# Fitting a nanobody around a tryptophan

A tryptophan on a beta strand offers a binder a broad, flat ring to lean on and an NH group to hydrogen-bond with. One such residue anchored the site explored here, on an ATP-dependent zinc protease from Nitrosomonas. All structures and binding effects below were predicted by computer rather than measured at the bench.

Target sequence: MNLFFKNKFFLCTFFLLAMEINAPAEALDGPSAALEQIDTHKKVISPEEYFWIEGQARFSARIDSGAKSTSIHAIDIEVEDAAESMMDNVGKQVSFTIMNEEGDTWSLSRRISSVTQVRNSQGVEYRYNVPLRLGWNNINKTVDVNLRDRSKMTYKLLIGRDWMNREVVIDLEQ

Starting nanobody: QVQLVESGGGLVQVGGSLRLSCVVSGSTFSNYPIGWYRQAPGKRREMVADILVDGNTYYAGSVKGRFTISRDNAKKTSYLQMNNVKPEDTGVYYCRLYSNPSYWGQGTQVTVSS

Co-folded model of the target and the binder:
Amino acid sequence: MNLFFKNKFFLCTFFLLAMEINAPAEALDGPSAALEQIDTHKKVISPEEYFWIEGQARFSARIDSGAKSTSIHAIDIEVEDAAESMMDNVGKQVSFTIMNEEGDTWSLSRRISSVTQVRNSQGVEYRYNVPLRLGWNNINKTVDVNLRDRSKMTYKLLIGRDWMNREVVIDLEQ
Amino acid sequence: QVQLVESGGGLVQVGGSLRLSCVVSGSTFSNYPIGWYRQAPGKRREMVADILVDGNTYYAGSVKGRFTISRDNAKKTSYLQMNNVKPEDTGVYYCRLYSNPSYWGQGTQVTVSS
Repeated sequence: MNLFFKNKFFLCTFFLLAMEINAPAEALDGPSAALEQIDTHKKVISPEEYFWIEGQARFSARIDSGAKSTSIHAIDIEVEDAAESMMDNVGKQVSFTIMNEEGDTWSLSRRISSVTQVRNSQGVEYRYNVPLRLGWNNINKTVDVNLRDRSKMTYKLLIGRDWMNREVVIDLEQ
Repeated sequence: QVQLVESGGGLVQVGGSLRLSCVVSGSTFSNYPIGWYRQAPGKRREMVADILVDGNTYYAGSVKGRFTISRDNAKKTSYLQMNNVKPEDTGVYYCRLYSNPSYWGQGTQVTVSS
């Protein structure tokens, strides 16, 4: 399927971001000091935090700097007009239900952005990735989240470096 | 130690209004999101509203447009303004501090009468 409409939407989003970088660099009494402090304004995050998915679905999350990708517990994963190969389903709509640590559920539908390949002792496993907006405090960031059965894991949401980069540093003294 | 105390519950007529309060002690209140939950007899405790540190708010669909969550960091208090109440709003209302671990209040009863 040609996603020409999505490309125009992404270009509009990029244009808006470009307009934001045109914010005036107003003179301060020491603009270099102010700019240096901008680089040090990362927020401190604990190894375990609450996140809001799509502005409504609250999850208790593990913050894992050892993980490249963010993953979420999802069930009832169903791809529209599914092909036999998961790789051939990139760009197709997938329906799924996310479930938090308290058993609350939210049903969502998203376009598959990519497929993650995982090698394990039983061979190769593939997982769909979908874009989800994840919020913690004043930070809201959309990342590609892999959908996985985490029913046996304590944390139903694992926050990887894809969300953390440039936003936070982890405080392990908790 | 962290304590949460809800107040302001009681009897309210259908279509009426009620404001609940949750006072938090023993914690840096302003550092954490806070939520309101409710539990009707025989039902699971359900989220009603959350307010994040930056002031963003989220609501259950059943209360959106009728309830308003707010916080006053100076008073270490969260409020739940309940407008146009319905019989379905009857239950015990709890506040929750989203620290780690999270803490709950003891609850305040709201009863909507016709």

Numbering runs sequentially along each chain, without an antibody scheme. The tryptophan was target W52, surrounded by the nanobody's P33, D50, L52, Y58 and Y98. Each trial applied one or two swaps to the working design, meaning the best so far, and was compared with it.

## Trial 1: Y58N

Y58N, in CDR2, brought a large predicted loss. The tyrosine had rested against target W52 and G55, and with asparagine the nanobody had no reliable pose. Lost ring contact was one possible cause, though this trial could not establish it.

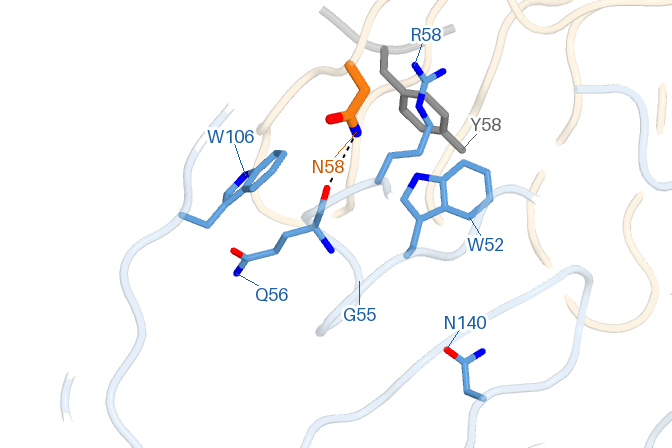
Y58N near target W52, G55 and Q56, with the old side chain gray, the new one orange and target residues blue. In every panel, a dashed line is a polar contact in that particular model; the text follows the consensus of the predictions, so the two can differ.

## Trial 2: V53D and Y98F

Together, V53D and Y98F were computed to be strongly unfavorable. V53 in CDR2 had touched target N137, while Y98 in CDR3 lay against target Y50, W52 and R58. One swap added a charge and the other removed a hydroxyl, so the uncertain docking could not be pinned on either.

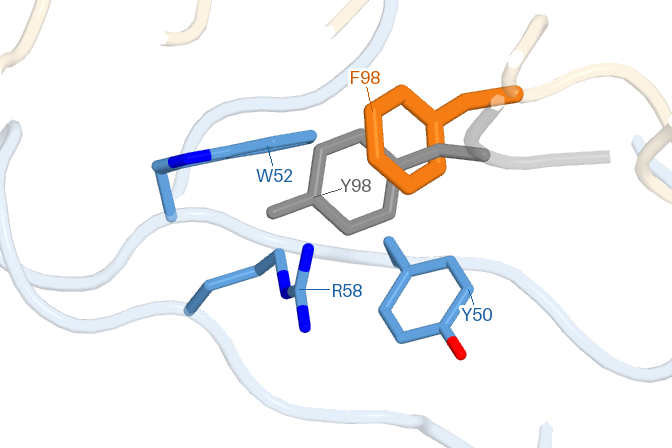
Y98F with target Y50, W52 and R58.

## Trial 3: S102Y

S102Y produced a steep predicted loss. This small CDR3 serine had sat against target Y50. No convincing complex formed with tyrosine, perhaps for lack of room.

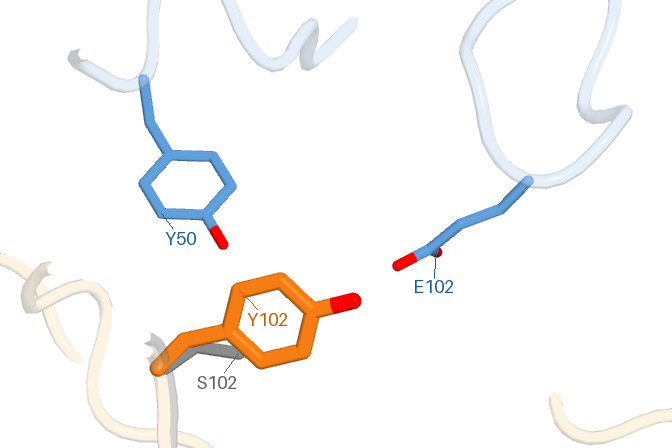
S102Y overlaid on the earlier pose, near target Y50 and E102.

## Trial 4: D50F

The CDR2 swap D50F was computed to be highly unfavorable. Aspartate had both touched target W52 and hydrogen-bonded to it. Phenylalanine is bulkier and cannot accept that bond, which may explain why the pose became unreliable.

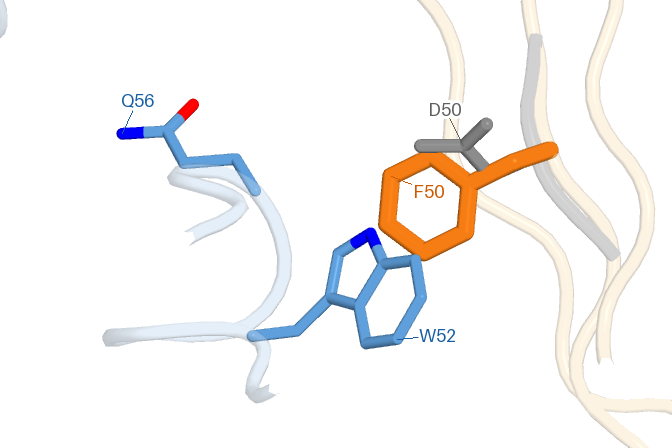
D50F overlaid on the earlier pose, near target W52 and Q56.

## Trial 5: P33A

A large predicted loss followed P33A in CDR1. Proline had pressed against target W52, and the alanine variant found no clear placement. It probably offered less surface to the ring and left the loop more flexible.

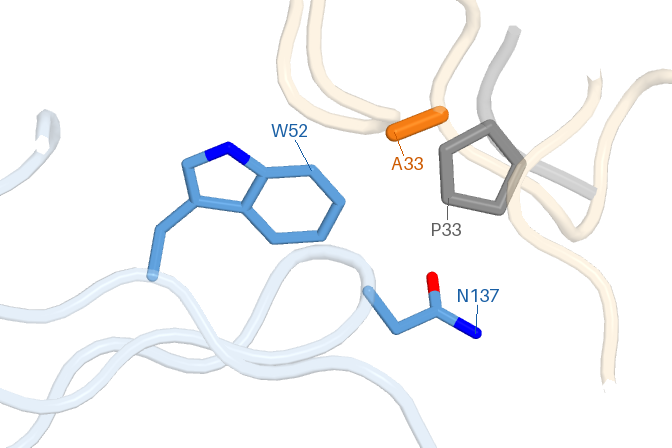
P33A with target W52 and N137.

## Trial 6: D54N and Y98N

Pairing D54N with Y98N gave a heavy predicted loss. D54 in CDR2 had met the target loop at N137 and N138. The swaps neutralized it and removed the ring facing target Y50, W52 and R58, and either could have unsettled the complex.

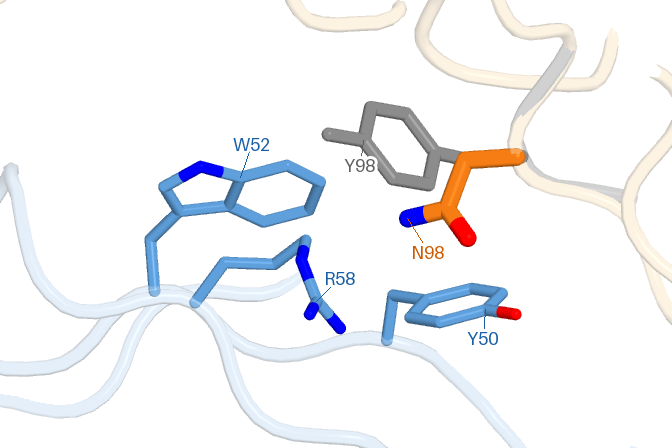
Y98N overlaid on the earlier pose, with target Y50, W52 and R58.

## Trial 7: Y98M

Y98M alone was computed to be very unfavorable. Methionine is hydrophobic, but it yielded no dependable pose. A flexible chain seemed a poor substitute for a flat ring among target Y50, W52 and R58.

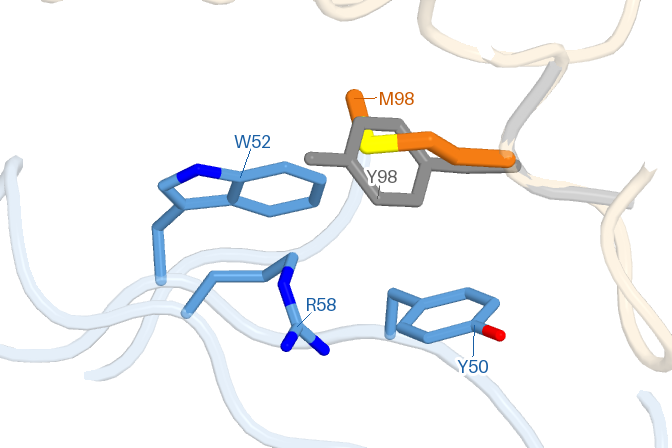
Y98M overlaid on the earlier pose, beside target Y50, W52 and R58.

## Trial 8: Y58S

Y58S left predicted binding essentially unchanged. Serine only grazed target W52, G55 and Q56, but the nanobody's D54 gained a hydrogen bond to target N140, possibly compensating. The ring at 58 therefore appeared dispensable, and the contacts did not explain why asparagine had fared so much worse. The starting sequence remained the working design.

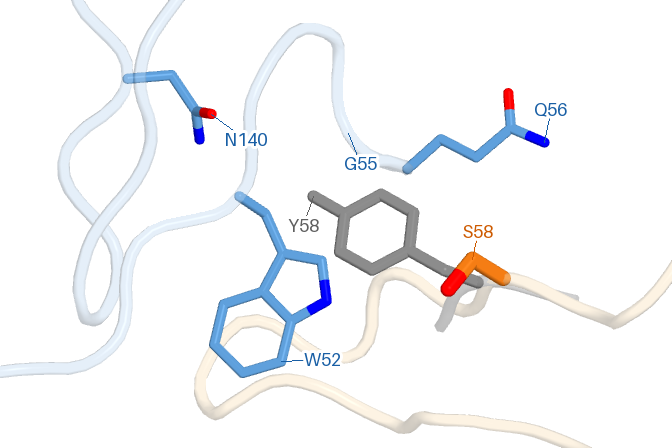
Y58S with target W52, G55, Q56 and N140.

## Trial 9: N100F

N100F, in CDR3, delivered a predicted gain. Asparagine had hydrogen-bonded to target E48, including its backbone, whereas phenylalanine spread across target E48, E49, Y50 and S60. Even glutamates have nonpolar stems, and covering these along with a tyrosine plausibly outweighed hydrogen bonds that water could also supply. F100 entered the working design.

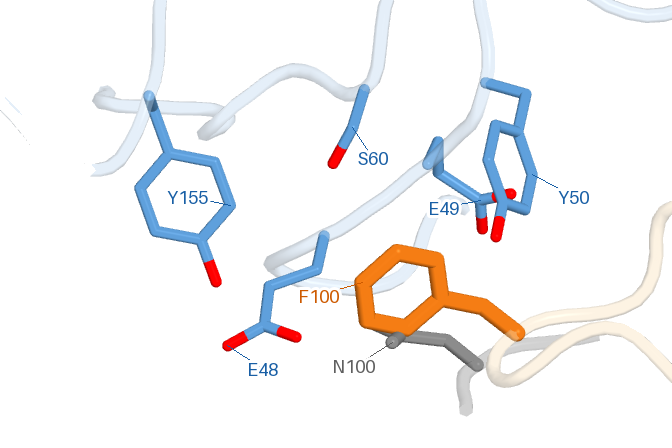
N100F with target E48, E49, Y50 and S60.

## Trial 10: D50P and R96L

The combination of D50P and R96L was computed to be sharply unfavorable. R96 in CDR3 had formed a salt bridge with target E102 while sitting near the like-charged target R58. Leucine removed that charge, and proline removed D50's means of hydrogen-bonding to target W52. Neither swap could be singled out for the doubtful pose.

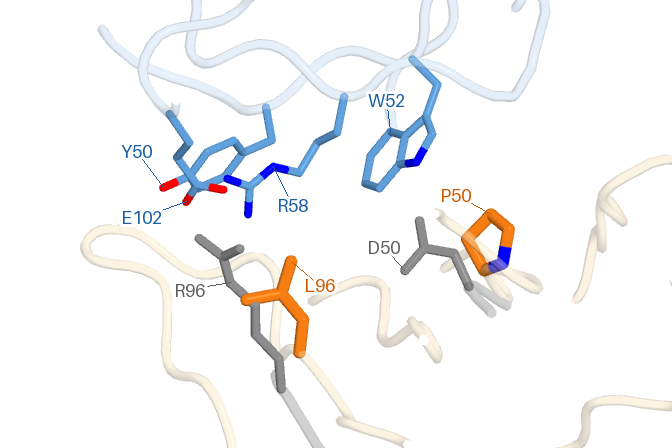
R96L and D50P with target Y50, W52, R58 and E102.

## Trial 11: V53N and Y98V

V53N with Y98V led to a major predicted loss and no trustworthy pose. By now V53 only brushed target N137. That made the shrinking of Y98, still against target Y50, W52 and R58, the likelier but unproven cause.

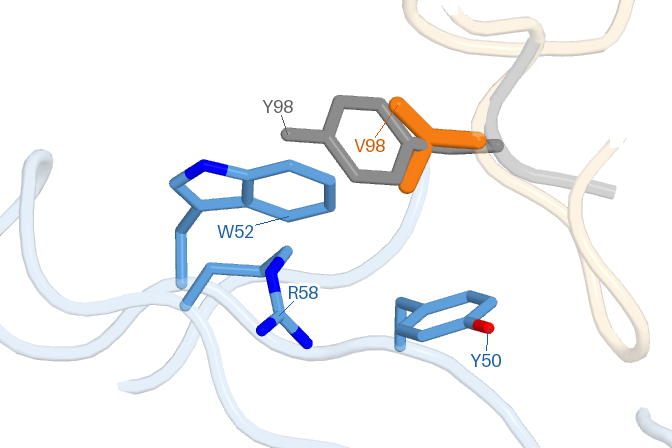
Y98V overlaid on the earlier pose, facing target Y50, W52 and R58.

## Trial 12: Y32N and F100S

Y32N and F100S were jointly computed to be deeply unfavorable, with the docking left unresolved. Serine could hardly cover target E48, E49, Y50 and S60 as F100 had. Y32 made no lasting target contact, but it might have mattered too by shaping CDR1.

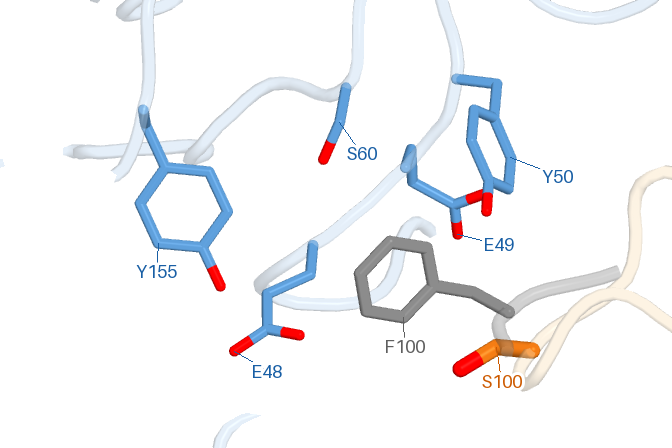
F100S overlaid on the earlier pose, with target E48, E49, Y50 and S60.

## Trial 13: Y98K

For Y98K, the result was a large predicted loss. Lysine replaced the ring against target Y50 and W52 and would have brought positive charge near target R58. Both effects may have contributed to the lack of a settled pose.

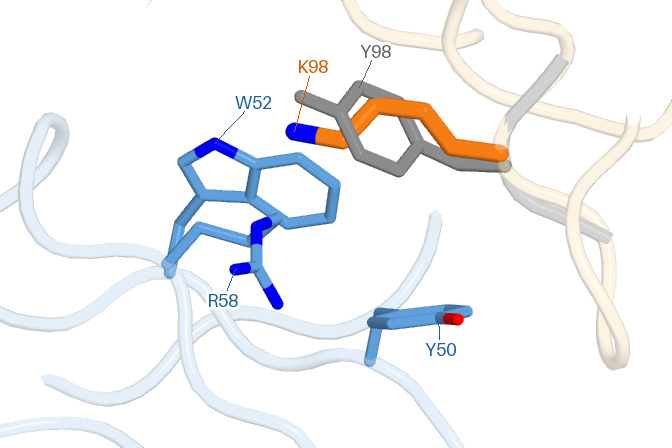
Y98K overlaid on the earlier pose, near target Y50, W52 and R58.

## Trial 14: P33Y and D54T

P33Y plus D54T was computed to be markedly unfavorable, leaving no credible placement. P33 had contacted target W52, and D54 had touched target N138. Tyrosine may have crowded the tryptophan, although the threonine's share was unknown.

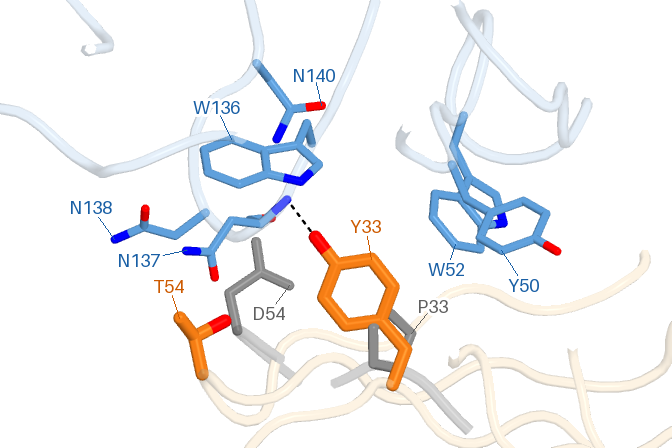
P33Y and D54T with target W52, N137 and N138.

## Trial 15: R96G and Y98F

R96G and Y98F together earned a large predicted gain. F98 kept the tyrosine's contacts with target Y50, W52 and R58, while G96 made no steady contact. R96's salt bridge to target E102 disappeared, but the nanobody's framework R45 now paired with target E102 and D104. R45 also lay close to target R58, so the like-charge encounter persisted.

Removing R96 may have made room for R45, though neither swap was tested alone. Phenylalanine could evidently serve at 98, casting suspicion on V53D in trial 2. Both swaps joined the working design.

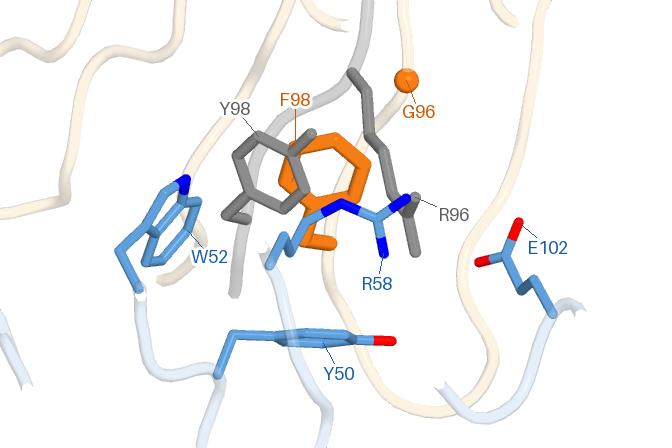
Y98F and R96G with target Y50, W52, R58 and E102.

## Trial 16: F98W

F98W incurred a severe predicted loss. Phenylalanine had fitted against target Y50, W52 and R58, but tryptophan gave no well-defined pose. Its double ring was probably too large for the space.

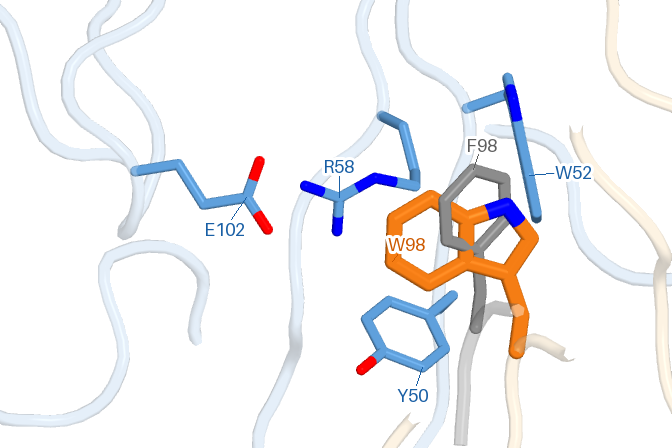
F98W with target Y50, W52, R58 and E102.

## What this target wants from a binder

The best design came from trial 15 and carried R96G, Y98F and N100F. It had a confidently modelled interface and a large predicted gain over the start.

Final nanobody: QVQLVESGGGLVQVGGSLRLSCVVSGSTFSNYPIGWYRQAPGKRREMVADILVDGNTYYAGSVKGRFTISRDNAKKTSYLQMNNVKPEDTGVYYCGLFSFPSYWGQGTQVTVSS

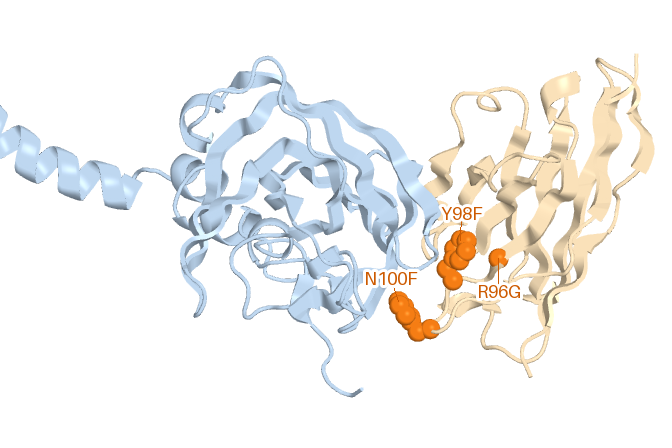
The final complex, with the target pale blue, the nanobody pale orange and the changed side chains as orange spheres.

The predictions favored a single aromatic ring at nanobody position 98, against target Y50, W52 and R58, and phenylalanine at 100, over target E48, E49, Y50 and S60. Around target W52, they favored keeping the compact P33 and the hydrogen-bonding D50. Position 58 accepted tyrosine or serine, but not asparagine.

At the target's acidic E102 and D104, the favored arrangement used the nanobody's R45 for salt bridges, with glycine at 96 alongside F98. The small S102 and framework W104 of the nanobody also hydrogen-bonded to target E102.

The predictions argued against methionine, lysine or tryptophan at 98, alanine at 33, and bulky rings at 50 or 102. Aromatic side chains were favored where the target offered a surface of matching size and shape.